Biochemist: A phenylalanine on a loop of our target, a nitroreductase family protein from Candidatus Woesearchaeota, sits among the binder's hydrophobic side chains.

The target is: MDNETIKTIKTRRSTRGFNQKEISKDVVKELLECARYAPSAMNRQPWRFIVISDKELISEMSEHIKQKAIEKFPHVKERAESMKDPIFYGSGLLVMILRPKDDEWAMFDCSAAAENMMLAARSLEIGSVPVGFAKFLEDDKDIMAKLDIPEGYEQHITLALGYVDEWPEAPERSSDDTIWI

The starting 72-residue minibinder is: GPSKFEAFDLLFGDDGLSFEQIMFFMFLLLFGDEEDLKDYLRDNGDFTDEEIDEIVDAAYDEFDFFDDRRRR

This is the structural model for those sequences.
């Protein structure tokens, strides 16, 4: 069985390299709209979004995370300093999806919003990848001030987005996961 | 079969690495070399040498970096 939605779902890939073509503001607005159509508990729509397209700020975020790696593993300093942006893969656009603190349901809701955004991106030929390293930004006073995260919220998932020159091959999927009653 | 899934089950499972340990492993995947990854797994997990080789191979296959530290 195959249609445009099913094809989009089955062809979405985490992409870890982006070309220099910029994603327009109108396209970003569409991605945000698609994310807002995620289901949520009691239709609370608990998510908030920070759109980061300032390349200097993205570079600062990447450099901070590199310094965290060097602090933990000093011997990697020379290699880490030789790399321009291994954290966000050269992306010119990050979307940080925020959730309310101490809200178990918002974890599910905001993850659904992130998936909607990634599927919408794929349908527009835009690559995306969640970046777990963004968690390390929380201890940088200057970066956190620039992000201006609303009180009571915290980072849930940060997506790096961009156009790609080619799509990764589909990884193998297992179907040994189903019980029929 | 899906040996990549089995390797990552070892890493993320109940007896695998904590979230913080996985993030540090990921730093070594980006900035370290193959022996850094293997040493980290030996020091921080209860893995056999074969399991370590499988985890490291799966990590390099999943994260298609320009990485000359391990030449394939």
């Amino acid at each position: 069985m195959d249609n445009e939605t099913i094809k989009t779902i089955k062809t979405r890939r985490s992409t870890r390299g982006f070309n220099q073509k910029e994603i327009s503001k109108d396209v970003v607005k569409e991605l945000l709209e698609c994310a807002r159509y995620a289901p949520s508990a009691m239709n609370r729509q608990p998510w908030r979004f920070i759109v980061i397209s300032d390349k200097e700020l993205i570079s600062e975020m990447s450099e901070h995370i590199k310094q965290k790696a060097i602090e933990k593993f000093p011997h990697v300093k020379e290699r880490a300093e030789s790399m321009k942006d291994p954290i966000f893969y050269g992306s010119g656009l990050l979307v940080m999806i925020l959730r309310p603190k101490d809200d178990e349901w918002a974890m599910f809701d905001c993850s659904a919003a992130a998936e909607n955004m990634m599927l919408a991106a794929r349908s527009l030929e835009i690559g995306s990848v969640p970046v777990g390293f963004a968690k390390f930004l929380e201890d940088d006073k200057d970066i956190m001030a620039k992000l201006d995260i609303p009180e009571g919220y915290e980072q849930h998932i940060t997506l790096a987005l961009g156009y790609v020159d080619e799509w990764p091959e589909a990884p193998e999927r297992s179907s040994d996961d189903t019980i029929w009653i | 079969g899906p040996s990549k899934f089995e390797a990552f089950d070892l890493l993320f499972g109940d007896d695998g690495l904590s979230f913080e340990q996985i993030m540090f492993f990921m730093f070594l995947l980006l900035f370290g070399d193959e022996e850094d990854l293997k040493d980290y797994l030996r020091d921080n997990g209860d893995f056999t040498d074969e399991e370590i080789d499988e985890i490291v191979d799966a990590a390099y296959d999943e994260f298609d970096f320009f990485d000359d530290r391990r030449r394939r």

Structural biologist: That is target F73. All structures and outcomes here are computed predictions, plausible but untested by measurement.

Biochemist: The first step substitutes F5P/F31Y in the binder. What happens?

Structural biologist: F5 rests against target E172, R173 and S174, and F31 against A69, V76, A80, M83, P86 and I87. The variant is expected to be a much weaker binder, with no reliable placement. Proline may disrupt helix 1, or the hydroxyl may suit the greasy pocket poorly.

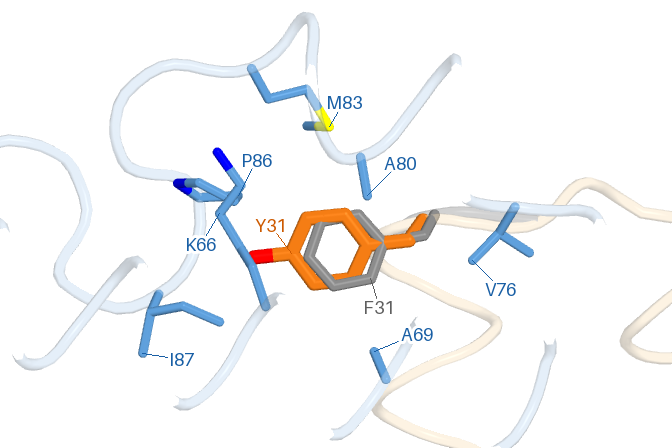
F31Y overlaid on the earlier pose near target V76 and M83, with old side chain gray, new orange and target residues blue. Throughout, dashed lines are the polar contacts of just the one model drawn; the text follows the consensus of the predictions, so the two can differ.

Biochemist: And L28E/F31P/F65R?

Structural biologist: L28 touches target F73, F31 fills its pocket, and F65 has no consistent partner. Expect a far weaker binder. Its position is uncertain; proline probably distorts helix 2, and glutamate brings charge to a nonpolar contact.

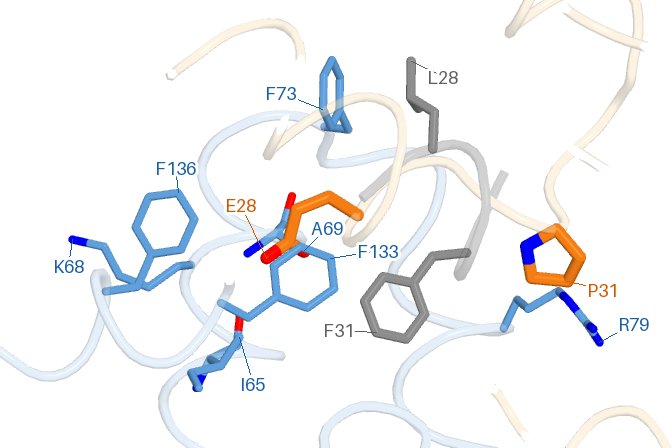
F31P/L28E on the earlier pose, with target A69 and F73.

Biochemist: What about P2L/F19Q/F24Y?

Structural biologist: Only F24 contacts the target, at K72, F73 and F136. This is expected to be a stronger binder and becomes the current lead, carrying all three substitutions. Y24 keeps K72 and F73, while F136 comes and goes between models. The contacts don't explain the gain.

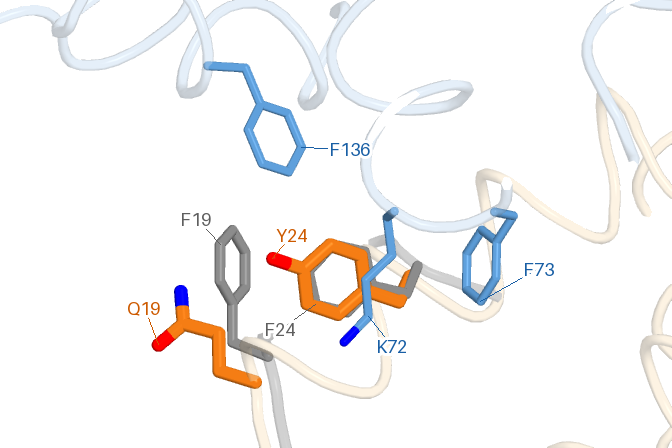
F24Y/F19Q with target K72, F73 and F136.

Biochemist: How does M26F/F27R/G32K compare?

Structural biologist: M26 meets target F133, G32 grazes V76 and R79, and F27 nestles among I65, K68, A69, F73, F133 and F136. A much weaker binder is predicted, without a dependable pose. Burying arginine there is probably costly.

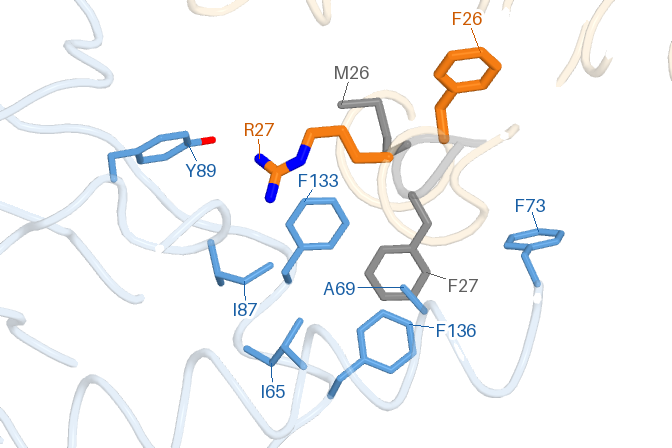
F27R/M26F on the earlier pose, with target F73 and F133.

Biochemist: Then F27W/Y40S/F65L?

Structural biologist: F27 occupies that aromatic pocket, Y40 touches target F73, and F65 brushes R16. We expect a far weaker binder. W27 misses target I65 and K68, while S40 and L65 make no lasting contact, suggesting looser packing.

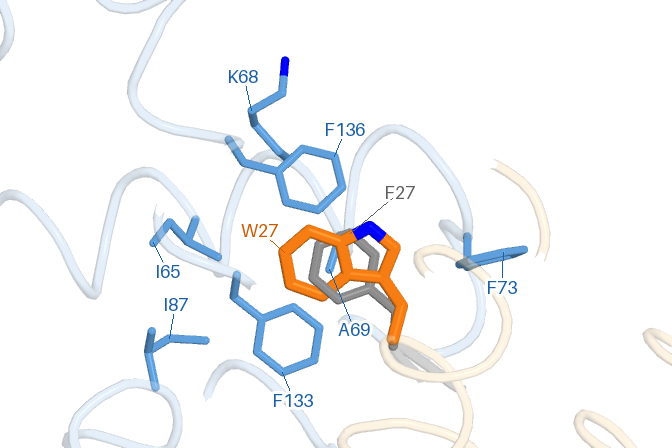
F27W with target I65, K68 and F73.

Biochemist: What does F5T/L28F/D36E do?

Structural biologist: F5 lies on target R173 and S174, L28 meets F73, and D36 hydrogen-bonds to H75. The modelled result is a much weaker binder. F28 adds target H75, but T5 disengages, E36 lacks the hydrogen bond and F27 loses K68, which probably outweighs that addition.

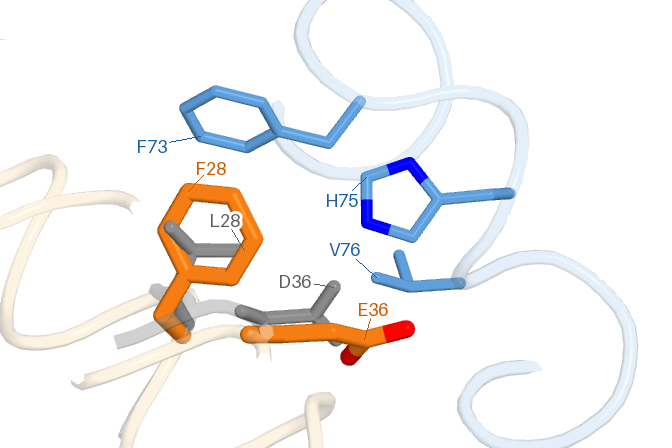
L28F/D36E with target F73 and H75.

Biochemist: And L28M/G32D/F66Y?

Structural biologist: L28 contacts target F73, G32 skims V76 and R79, and F66 has no regular partner. This should be a far weaker binder, by prediction. No clear pose emerges; perhaps the loop needs glycine's flexibility.

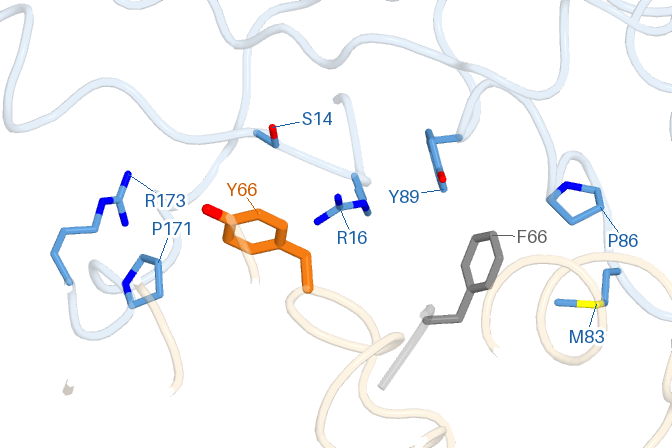
F66Y on the earlier pose, with target R16 and Y89.

Biochemist: What follows from F27M/L28Y/F31L?

Structural biologist: The phenylalanines fill their pockets, with L28 against target F73. A much weaker binder is expected, and its placement is unresolved. Smaller aliphatic side chains may be unable to replace the rings' broad surfaces.

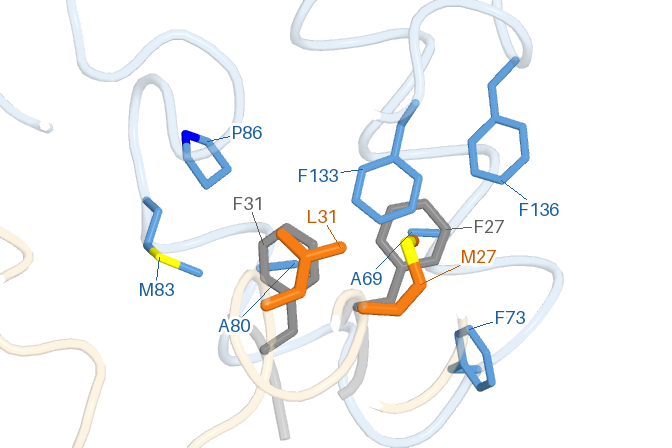
F31L/F27M with target A69, M83 and F133.

Biochemist: How about D14P/L30W/F66D?

Structural biologist: Only L30 engages the target, at P86 and F133. The design is expected to be a stronger binder, so all three substitutions enter the current lead. W30 keeps those partners, reaches Y89 and hydrogen-bonds to the P86 backbone. Binder F31 regains target I87, and binder R69 and R71 form backbone hydrogen bonds with R79. The indole's size and NH plausibly help, though W30 is never added alone.

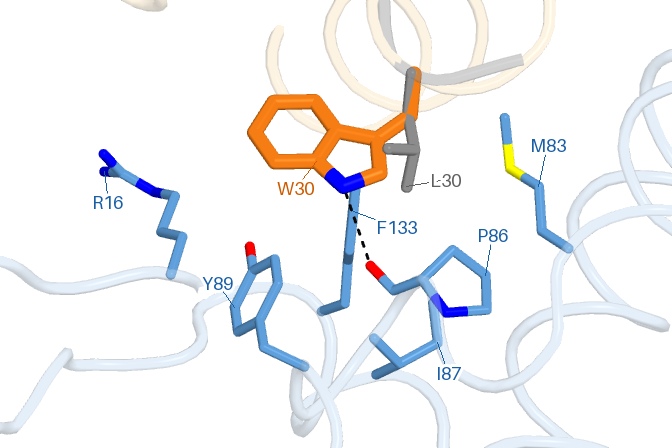
L30W with target P86, Y89 and F133.

Biochemist: Next, Y24M/L28K/F31L?

Structural biologist: Y24 lies against target K72, F73 and F136, L28 against F73, and F31 in its pocket. The prediction is a far weaker binder with no settled pose, possibly from lost aromatic packing and a charge beside F73.

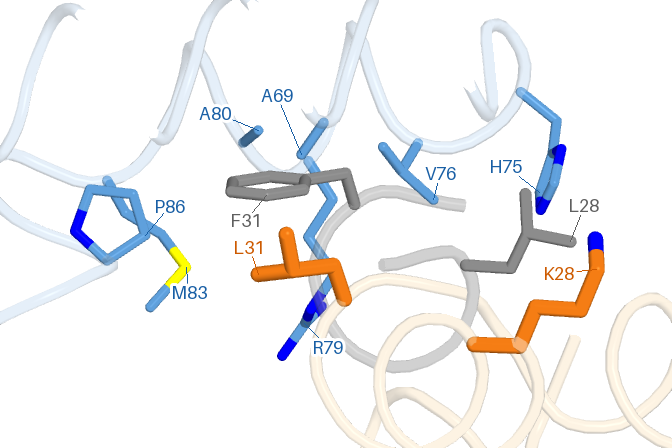
F31L/L28K with target H75, V76 and M83.

Biochemist: And D36E/R72W?

Structural biologist: D36 hydrogen-bonds to target H75, and binder R72 grazes R79. This is expected to be a weaker binder. W72 leans on R79, but binder R71 loses its bond there, and E36 only brushes H75 and V76. Glutamate may be too long for aspartate's hydrogen bond.

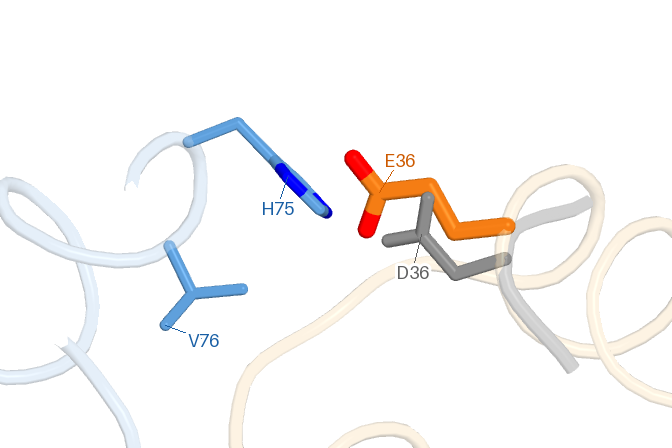
D36E with target H75 and V76.

Biochemist: What of F5H/L28H/F63L?

Structural biologist: F5 covers target E172 to S174, L28 meets F73, and F63 meets R16. Expect a much weaker binder. H28 keeps F73 and hydrogen-bonds to H75, but H5 lets go and L63 scarcely reaches R16. Binder F27 also loses I65 and K68, and W30 loses Y89. The new bond apparently cannot repay that packing.

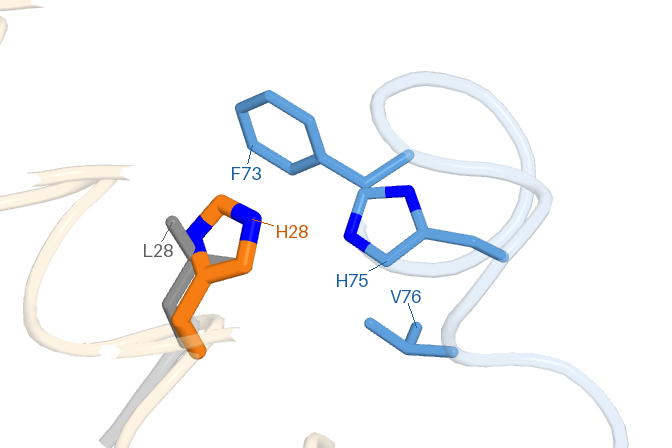
L28H with target F73 and H75.

Biochemist: Then W30M/D33W/R72Q?

Structural biologist: W30 contacts target P86, Y89 and F133, while D33 and R72 skim R79. A far weaker binder is predicted, with no trustworthy placement. Losing the indole's surface and hydrogen bond may contribute.

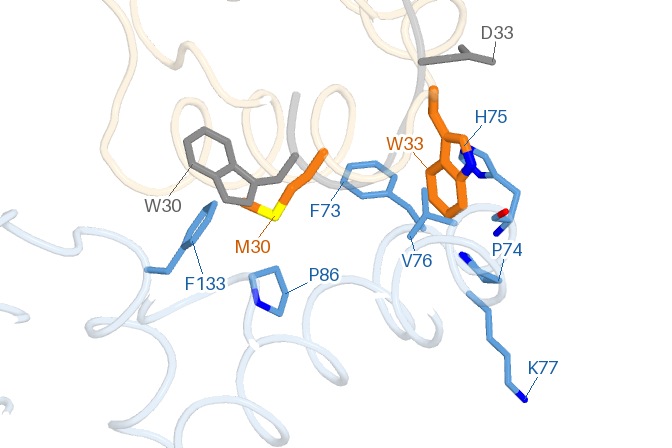
W30M/D33W on the earlier pose, with target H75, P86 and F133.

Biochemist: How does F12M/E54D fare?

Structural biologist: Neither F12 in helix 1 nor E54 in helix 4 steadily touches the target. The variant is expected to be a stronger binder and becomes the current lead. The new residues also lack steady partners, and binder R71 loses its bond to target R79, so contacts leave this unexplained.

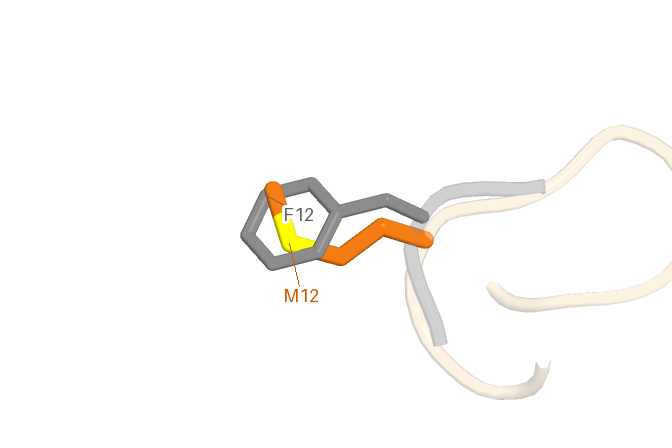
F12M, with no target residue near enough to draw.

Biochemist: And L28V/F31M?

Structural biologist: L28 adjoins target F73, and F31 sits in its pocket. We expect a much weaker binder. V28 keeps F73, and M31 trades I87 for K66. Binder W30 gains contacts and D67 forms a salt bridge with target R79, but binder D36 and R69 lose their hydrogen bonds. Flexible methionine may anchor less well than phenylalanine.

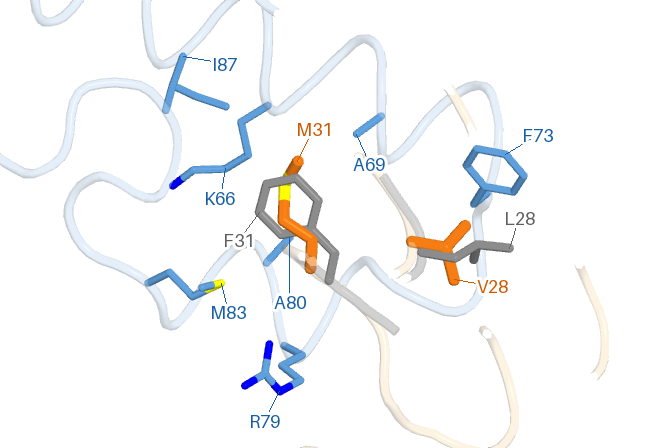
F31M/L28V with target K66, F73 and I87.

Biochemist: What about F5W/F27W/D36K?

Structural biologist: F5 covers target E172 to S174, F27 fills its pocket, and D36 bonds to H75. The computed outcome is a far weaker binder. W5 hardly touches its site, W27 swaps I65 for K72, K36 meets H75 without bonding, and Y24 loses F136. Tryptophan may be too bulky at these positions.

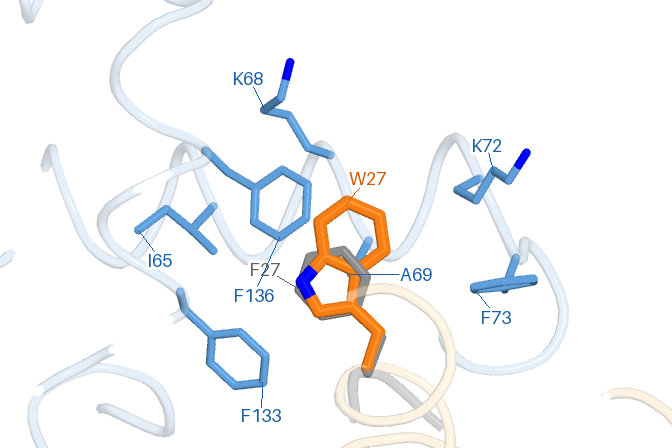
F27W with target I65, K72 and F136.

Biochemist: And the step F5V/F31V/D33E?

Structural biologist: F5 and F31 hold their usual sites, and D33 brushes target R79. This is expected to be a much weaker binder. V5 and E33 disengage, and V31 loses A69 and I87 while gaining a backbone bond with R79. The binder shifts, forming other contacts but pulling M26 off target F133 and F27 off I65 and K68. Valine seems too small to hold it in place.

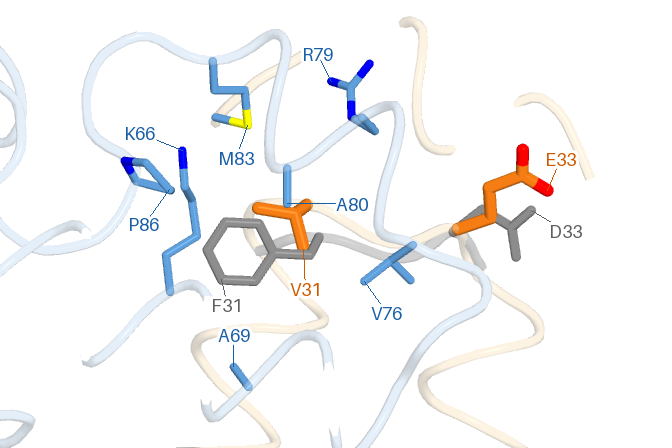
F31V/D33E with target A69, V76 and R79.

Biochemist: Which design is best overall?

Structural biologist: The one carrying P2L/F12M/D14P/F19Q/F24Y/L30W/E54D/F66D, expected to be a much stronger binder than the start: GLSKFEAFDLLMGPDGLSQEQIMYFMFLLWFGDEEDLKDYLRDNGDFTDEEIDDIVDAAYDEFDFDDDRRRR

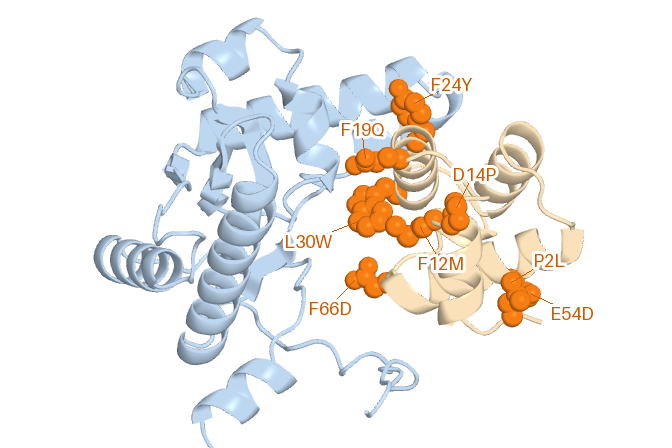
The final complex, target pale blue and binder pale orange, with substituted side chains as orange spheres.

Biochemist: So what does this target want?

Structural biologist: The predictions favor a hydrophobic, aromatic face on binder helix 2: F27 between target F73, F133 and F136, F31 in the pocket by V76 and M83, and W30 bonding to the P86 backbone. Binder M23 and M26 cover target F133, while Y24, L28 and Y40 surround F73. At the edges, they favor binder F5 on target E172 to S174, F63 on R16, and the short D36 at H75.

They disfavor proline in the contacting helices, charge in the hydrophobic patch, and resizing F5, F27 or F31, even when new contacts appear. Since the substitutions always come in groups, each preference remains an inference.